Target, a DUF1844 domain-containing protein from Candidatus Bathyarchaeota: MSKPDPPGNSPQSFDLTALDLDHLLGLFINILTAKAWQYMGLRLIPGKEEAEKDLVKAAAAIDSLSVMVDKLAPRLPEEDLAGLRAILTDLQINYARQS

Starting nanobody, numbered sequentially: EVQLVESGGGVVQPGGSLRLSCAASGFTLFIYNLYWYRQAAGIERELIASINVFGETNYVDSVKGRFTISRDNSENTMYLQMNSLRAEDTGLYYCASRLAAGKDPGDDRYKYWGQGTLVTVSS

Predicted starting complex, target first:
Amino acid sequence: MSKPDPPGNSPQSFDLTALDLDHLLGLFINILTAKAWQYMGLRLIPGKEEAEKDLVKAAAAIDSLSVMVDKLAPRLPEEDLAGLRAILTDLQINYARQS
Amino acid sequence: EVQLVESGGGVVQPGGSLRLSCAASGFTLFIYNLYWYRQAAGIERELIASINVFGETNYVDSVKGRFTISRDNSENTMYLQMNSLRAEDTGLYYCASRLAAGKDPGDDRYKYWGQGTLVTVSS
Repeated sequence: MSKPDPPGNSPQSFDLTALDLDHLLGLFINILTAKAWQYMGLRLIPGKEEAEKDLVKAAAAIDSLSVMVDKLAPRLPEEDLAGLRAILTDLQINYARQS
Repeated sequence: EVQLVESGGGVVQPGGSLRLSCAASGFTLFIYNLYWYRQAAGIERELIASINVFGETNYVDSVKGRFTISRDNSENTMYLQMNSLRAEDTGLYYCASRLAAGKDPGDDRYKYWGQGTLVTVSS
């Protein structure tokens, strides 16, 4: 998504605030999962040769994920929730191994 | 209870168009990356189009410019618009979904498949 240009020349932008909250939480969960792996040094950012490990930010991402999954849980089918919790468990185990 | 169901397959003349649908039940598409595969007789199933949770799309060269993948998260459905169909497009078309938060693109633990819908392009 490109930066907006001055009025009259701006491409139409995707407005995240128009998304339903559940969809938005789903997007945030995906992004924070990727960031948690990156901050643990276990995933490279596309186009980068190295990632700087930062376990403080990894922990913050994982904690935020846990809260978001809990808030989305009542509106998810069991299979979706089980999948997200399994991903969260993988992150937590790998974080413990790094610390 | 998790199910992907394809529909919209059929017989079409070369140069024609079809729109395939893939409806999900028992899980919520907006946390999944989505895929269309096709399988011609005697050939391995081939990934032809994908769309991620952000709406970013990828296509193999043989369908690029002719096929368009899209998703409608409010209807829990994805689509494949197929234009300028050719005899080589004949085959079974499968939709698939994979939980987007998986660690690697090859992580198949949470990947689900439809049963397939037949597309026949008569020459």

All structures and effects below are computed, and none has been confirmed by experiment.

## Mutant 1

For p.Phe30His + p.Lys103Val, predicted affinity falls sharply relative to the starting nanobody, which remains the current lead. In CDR1, Phe30 lies against target Asp22, His23 and Gly26, whereas histidine reaches only His23. In CDR3, Val103 keeps the lysine's contact with target Trp37, so position 30 is the likelier cause.

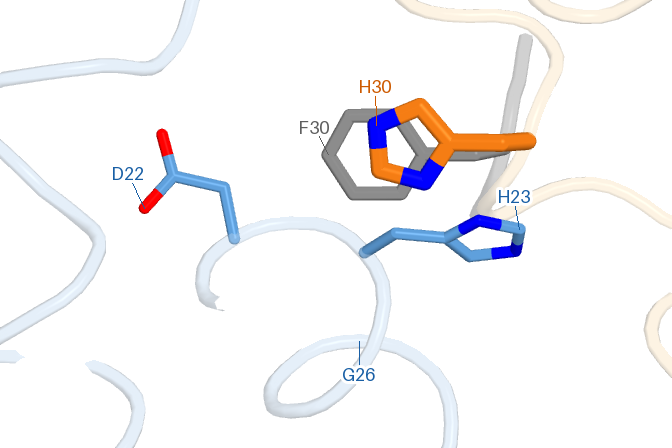
p.Phe30His beside target Asp22, His23 and Gly26, with the old side chain gray, the new one orange and target residues blue. Only one of the repeated predictions is pictured each time, with dashes for its possible hydrogen bonds; the description keeps to bonds found in a majority of the models.

## Mutant 2

Predicted affinity for p.Gly26Ile + p.Arg109Glu goes down, and the pair is dropped. Binder Arg109 forms a salt bridge with target Asp90, which glutamate would tend to repel. The nanobody shifts, and neither new residue holds a contact.

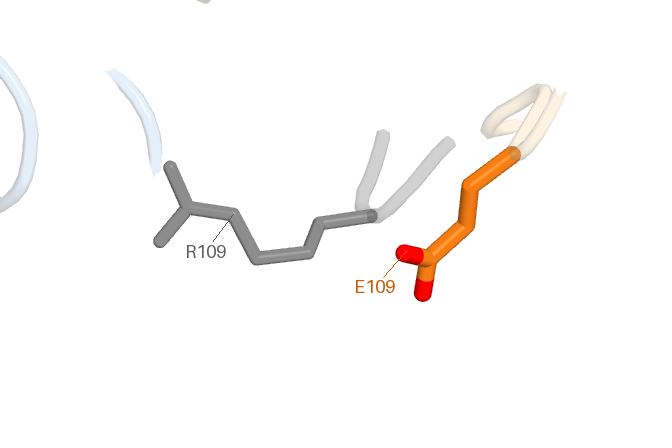
p.Arg109Glu, with the old binder overlaid on the new pose.

## Mutant 3

Once p.Thr28Ile + p.Leu99Ile is introduced, the nanobody is predicted to bind far more weakly, so the lead stands. Binder Thr28 hydrogen-bonds to target Asp80, and binder Leu99 rests on target Gly83, Leu84 and Ile87. The mutant cannot be placed reliably, leaving no contacts to explain the loss.

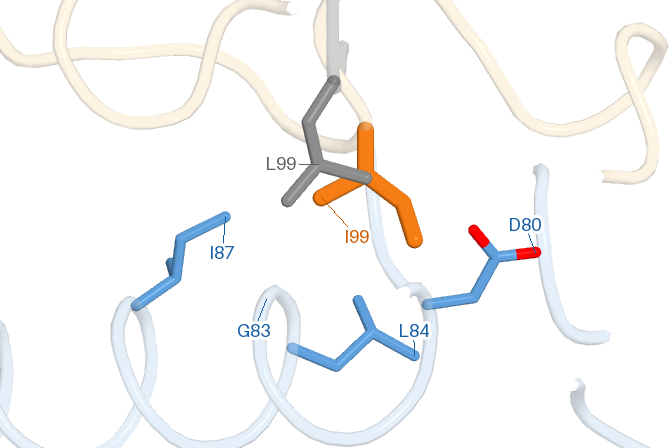
p.Leu99Ile with target Asp80, Gly83, Leu84 and Ile87.

## Mutant 4

In the model, p.Phe30Ser + p.Arg109Leu renders the binder much less sticky and is discarded. No dependable binding arrangement emerges, plausibly because the aromatic ring and the charge that pairs with target Asp90 vanish together.

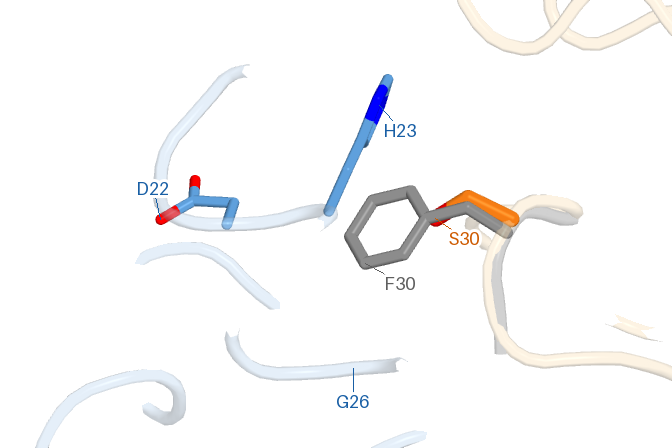
p.Phe30Ser, overlaid on the earlier pose, with target Asp22, His23 and Gly26.

## Mutant 5

For p.Lys103Arg, computed affinity stays about level with the current lead, which is retained. Both long, positive side chains lie against target Trp37, suggesting that either can do this job.

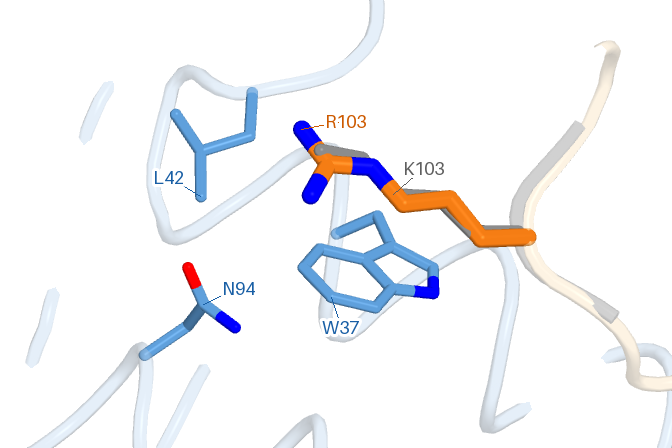
p.Lys103Arg with target Trp37, Leu42 and Asn94.

## Mutant 6

Predicted affinity for p.Thr28Arg + p.Gly102Ala goes up, making this the current lead. Arg28 gives up threonine's side-chain hydrogen bond to target Asp80, keeps the backbone one and reaches target Pro77. Ala102 only grazes target Ile87, but neighboring binder Lys103 now touches target Leu42 and hydrogen-bonds to its backbone. Binder Phe30 also gains target Leu76. Either mutation could be responsible.

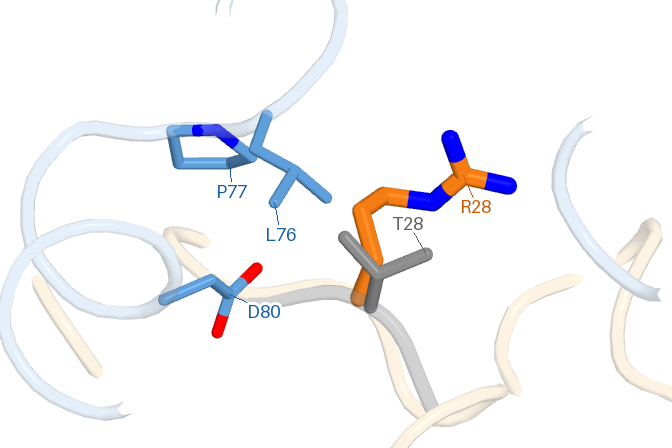
p.Thr28Arg with target Leu76, Pro77 and Asp80.

## Mutant 7

With p.Arg28Tyr + p.Ile31Tyr + p.Tyr32Asn + p.Arg109Asn, the nanobody becomes a far weaker predicted binder, and the lead is unchanged. The pose moves, and binder residue 31 trades target Asp80 and Leu84 for Gly26 and Leu76. The short asparagines lose Tyr32's hydrogen bond to target Asp80 and Arg109's bridge to target Asp90, which probably contributes.

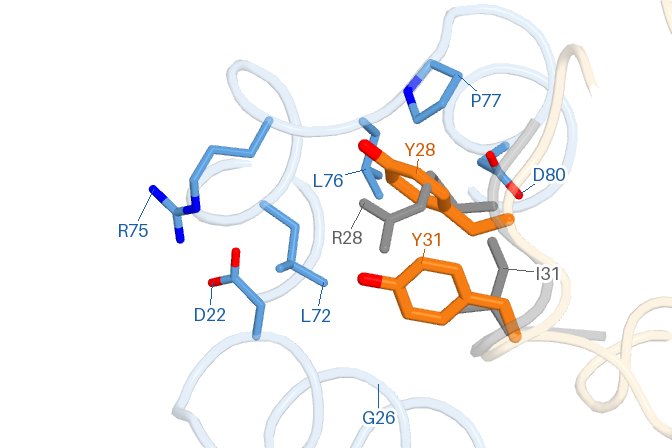
p.Ile31Tyr + p.Arg28Tyr with target Gly26, Leu76, Pro77 and Asp80.

## Mutant 8

As modelled, p.Phe30His alone makes the binder much less sticky, and it is rejected. Phenylalanine spans target Asp22, His23, Gly26, Leu72 and Leu76, while the smaller, more polar histidine retains only His23. This patch appears to need a broad hydrophobic ring, which could also explain the first mutant.

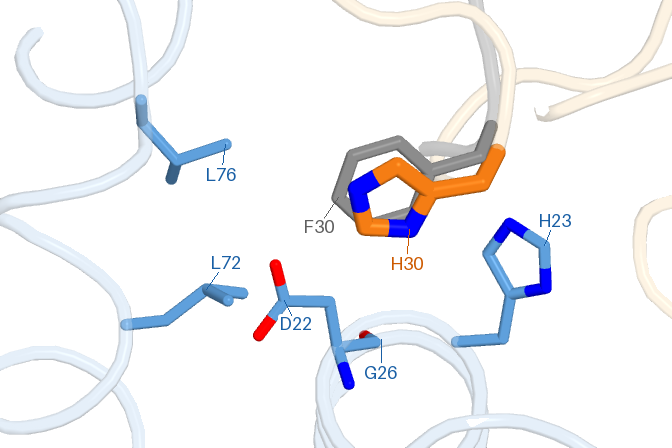
p.Phe30His with target Asp22, His23, Gly26, Leu72 and Leu76.

## Mutant 9

For p.Ala101Ser, expected affinity stays roughly level, and the current lead keeps alanine. Both small residues sit against target Thr33 and Ile87, so the hydroxyl seems tolerated without adding anything.

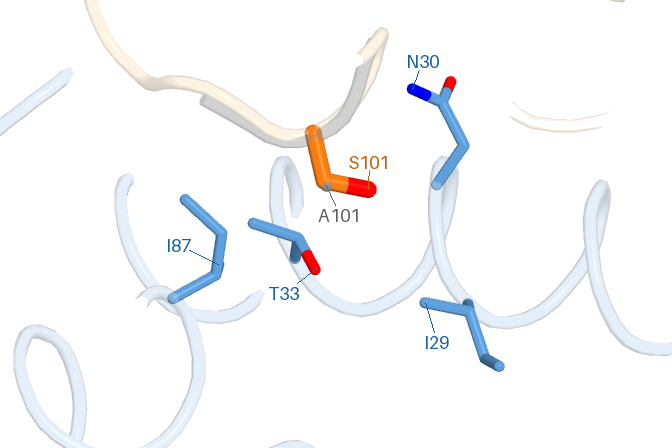
p.Ala101Ser with target Ile29, Asn30, Thr33 and Ile87.

## Mutant 10

Predicted affinity for p.Gly26Ala + p.Phe54Leu + p.Arg109Ser + p.Tyr110Arg goes down, and none is kept. In CDR2, Phe54 covers target Leu27 and Ile31, but leucine reaches only Leu27. Ser109 loses the bridge to target Asp90, and Arg110 merely brushes target Gly83 and Ala86, where tyrosine rests. Any of these losses may matter.

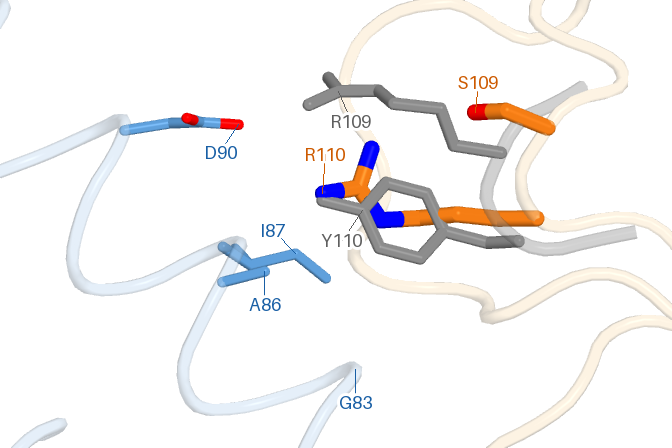
p.Tyr110Arg + p.Arg109Ser with target Gly83, Ala86, Ile87 and Asp90.

## Mutant 11

Once p.Ile31Leu is introduced, the nanobody is predicted to bind more tightly and becomes the current lead. Leucine keeps isoleucine's contacts with target Asp80 and Leu84 and adds Leu76. The two side chains are isomers, so the gain likely comes from shape, with leucine branching farther from the backbone.

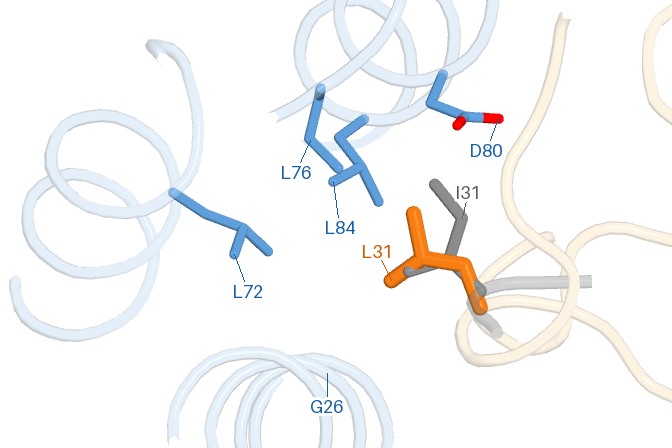
p.Ile31Leu with target Leu76, Asp80 and Leu84.

## Mutant 12

In the prediction, p.Phe30Ile leaves the binder less sticky, so phenylalanine stays. Isoleucine holds target Asp22 and His23 but loses Gly26 and Leu76. Even a new salt bridge from binder Arg28 to target Asp22 does not compensate. Hydrophobicity without the ring's reach seems insufficient.

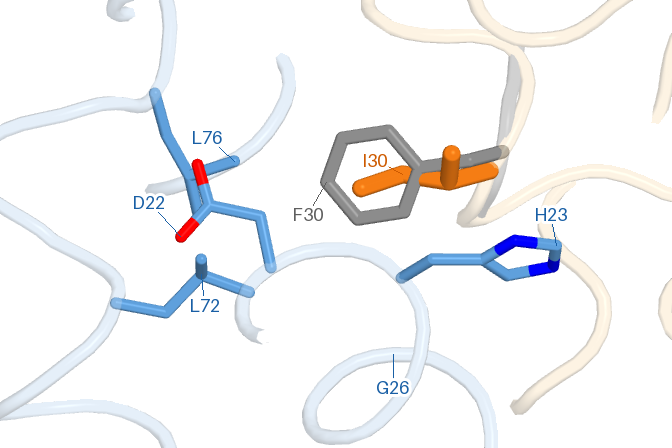
p.Phe30Ile with target Asp22, His23, Gly26 and Leu76.

## Mutant 13

For p.Phe30Arg + p.Tyr32Arg + p.Ala101Thr + p.Tyr110Ile, modelled affinity falls steeply, and the current lead stands. Arg32 turns a hydrogen bond with target Asp80 into a salt bridge, but Arg30 retains only target His23 and Ile110 leaves target Gly83. Binder Leu31 also loses target Leu76 and Leu84. Lost packing apparently outweighs the new charge pair.

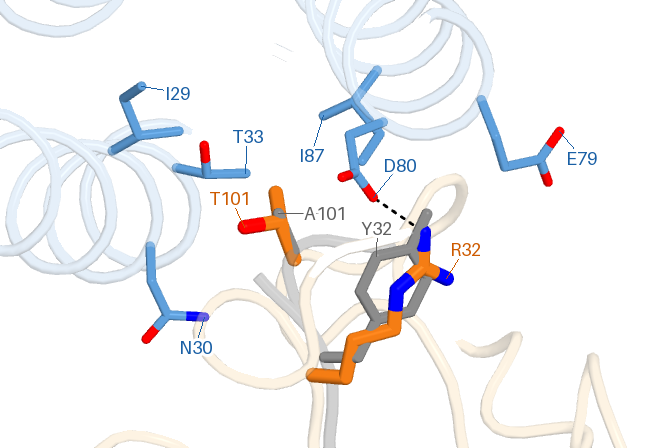
p.Ala101Thr + p.Tyr32Arg with target Asn30, Thr33, Asp80 and Ile87.

## Mutant 14

Predicted affinity for p.Glu56Ile + p.Asp108Glu + p.Tyr110Phe + p.Tyr112Lys goes up, and all four enter the current lead. Where Tyr110 rests only on target Gly83, phenylalanine also covers the nonpolar Ala86 and Ile87. Lys112 replaces a hydrogen bond to target Glu79 with a salt bridge. Binder positions 56 and 108 make no lasting contact before or after, so 110 and 112 are likelier contributors, though neither is tested alone.

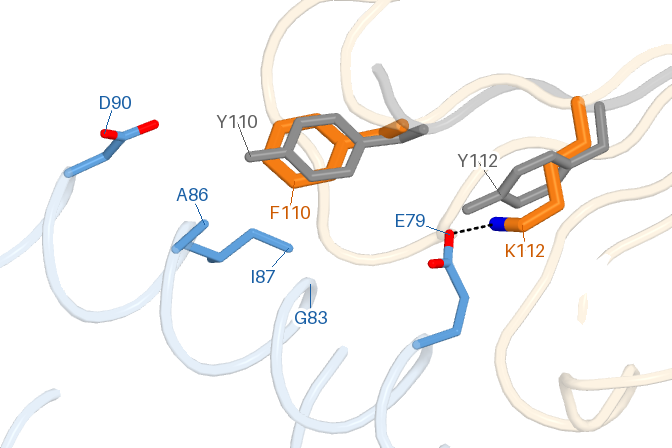
p.Tyr110Phe + p.Tyr112Lys with target Glu79, Gly83, Ala86 and Ile87.

## Mutant 15

With p.Phe54Tyr + p.Lys103Arg, predicted binding becomes neither clearly tighter nor weaker, and the pair is left behind. Both residues keep their predecessors' contacts, while Tyr54 adds a hydrogen bond to target Asn30 and Arg103 reaches target Leu44. The contacts do not explain why these additions bring no gain.

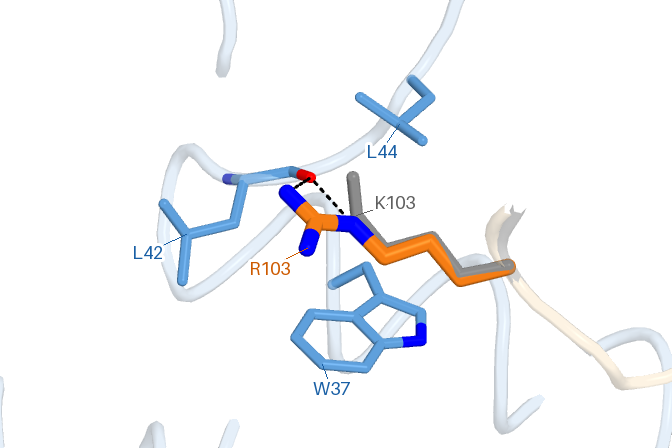
p.Lys103Arg with target Trp37, Leu42 and Leu44.

## Mutant 16

As computed, p.Gly26Lys + p.Ala102Trp + p.Lys103Leu + p.Arg109Tyr renders the binder far less sticky and is set aside. Leu103 meets target Arg43 instead of Trp37 and Leu42. Tyr109 packs widely but swaps the salt bridge to target Asp90 for a hydrogen bond. The nanobody repositions, perhaps to fit the bulkier CDR3, and its Phe30 loses target Leu76.

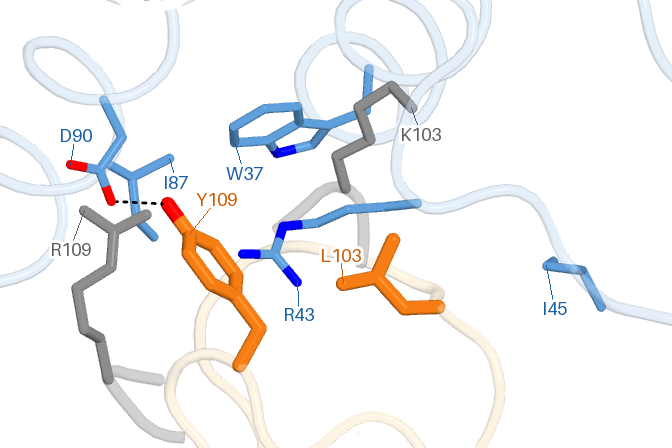
p.Arg109Tyr + p.Lys103Leu with target Trp37, Arg43, Ile87 and Asp90, the old binder overlaid on the new pose.

## Mutant 17

For p.Ala102Leu + p.Lys112Ala, predicted affinity stays about level, and the current lead is kept. Leu102 settles against target Ile87, which alanine only skims, while Ala112 loses the bridge to target Glu79. The effects may cancel, or that bridge may contribute little.

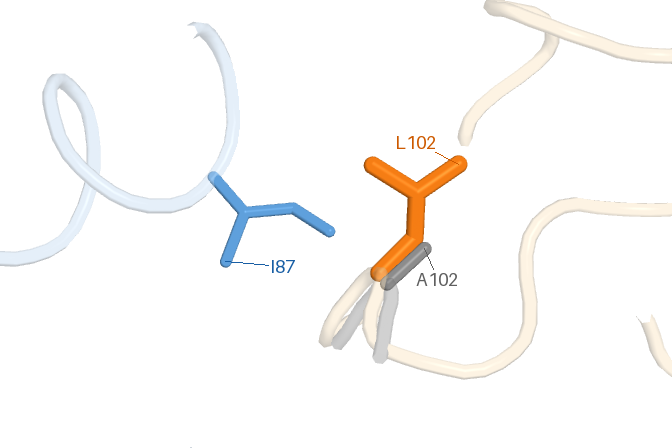
p.Ala102Leu with target Ile87.

## The resulting design

The best design is mutant 14, predicted to bind far better than the start. It carries p.Thr28Arg + p.Ile31Leu + p.Glu56Ile + p.Gly102Ala + p.Asp108Glu + p.Tyr110Phe + p.Tyr112Lys.

Final sequence: EVQLVESGGGVVQPGGSLRLSCAASGFRLFLYNLYWYRQAAGIERELIASINVFGITNYVDSVKGRFTISRDNSENTMYLQMNSLRAEDTGLYYCASRLAAAKDPGDERFKKWGQGTLVTVSS

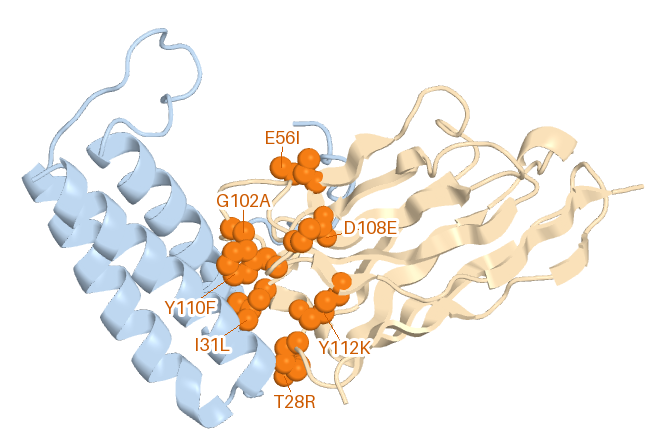
The final complex, with the target pale blue, the binder pale orange and side chains that differ from the start as orange spheres.

## What the target wants

The predictions favor well-fitted hydrophobic side chains against the target's helices, with polar partners for its acidic residues. The clearest preferences are in CDR1: phenylalanine at binder position 30, against target Asp22, His23 and Leu76, and leucine at 31, against target Leu76 and Asp80.

Support for other positions comes from combined mutations and is less certain. The favored binder places Arg28 on target Pro77, Tyr32 within hydrogen-bonding reach of target Asp80, and an aromatic residue 54 over target Leu27 and Ile31. Its Leu99 and Phe110 cover the target helix from Gly83 to Ile87, and its Arg109 pairs with target Asp90. Binder Lys112 complements target Glu79 but may be dispensable. Single mutations suggest that binder position 101 accepts alanine or serine, and 103 lysine or arginine.

The predictions argue against replacing the binder's Phe30 or trading packing for a new salt bridge. Removing its Arg109 also looks risky: every mutant lacking it fares worse, although each carries other mutations too.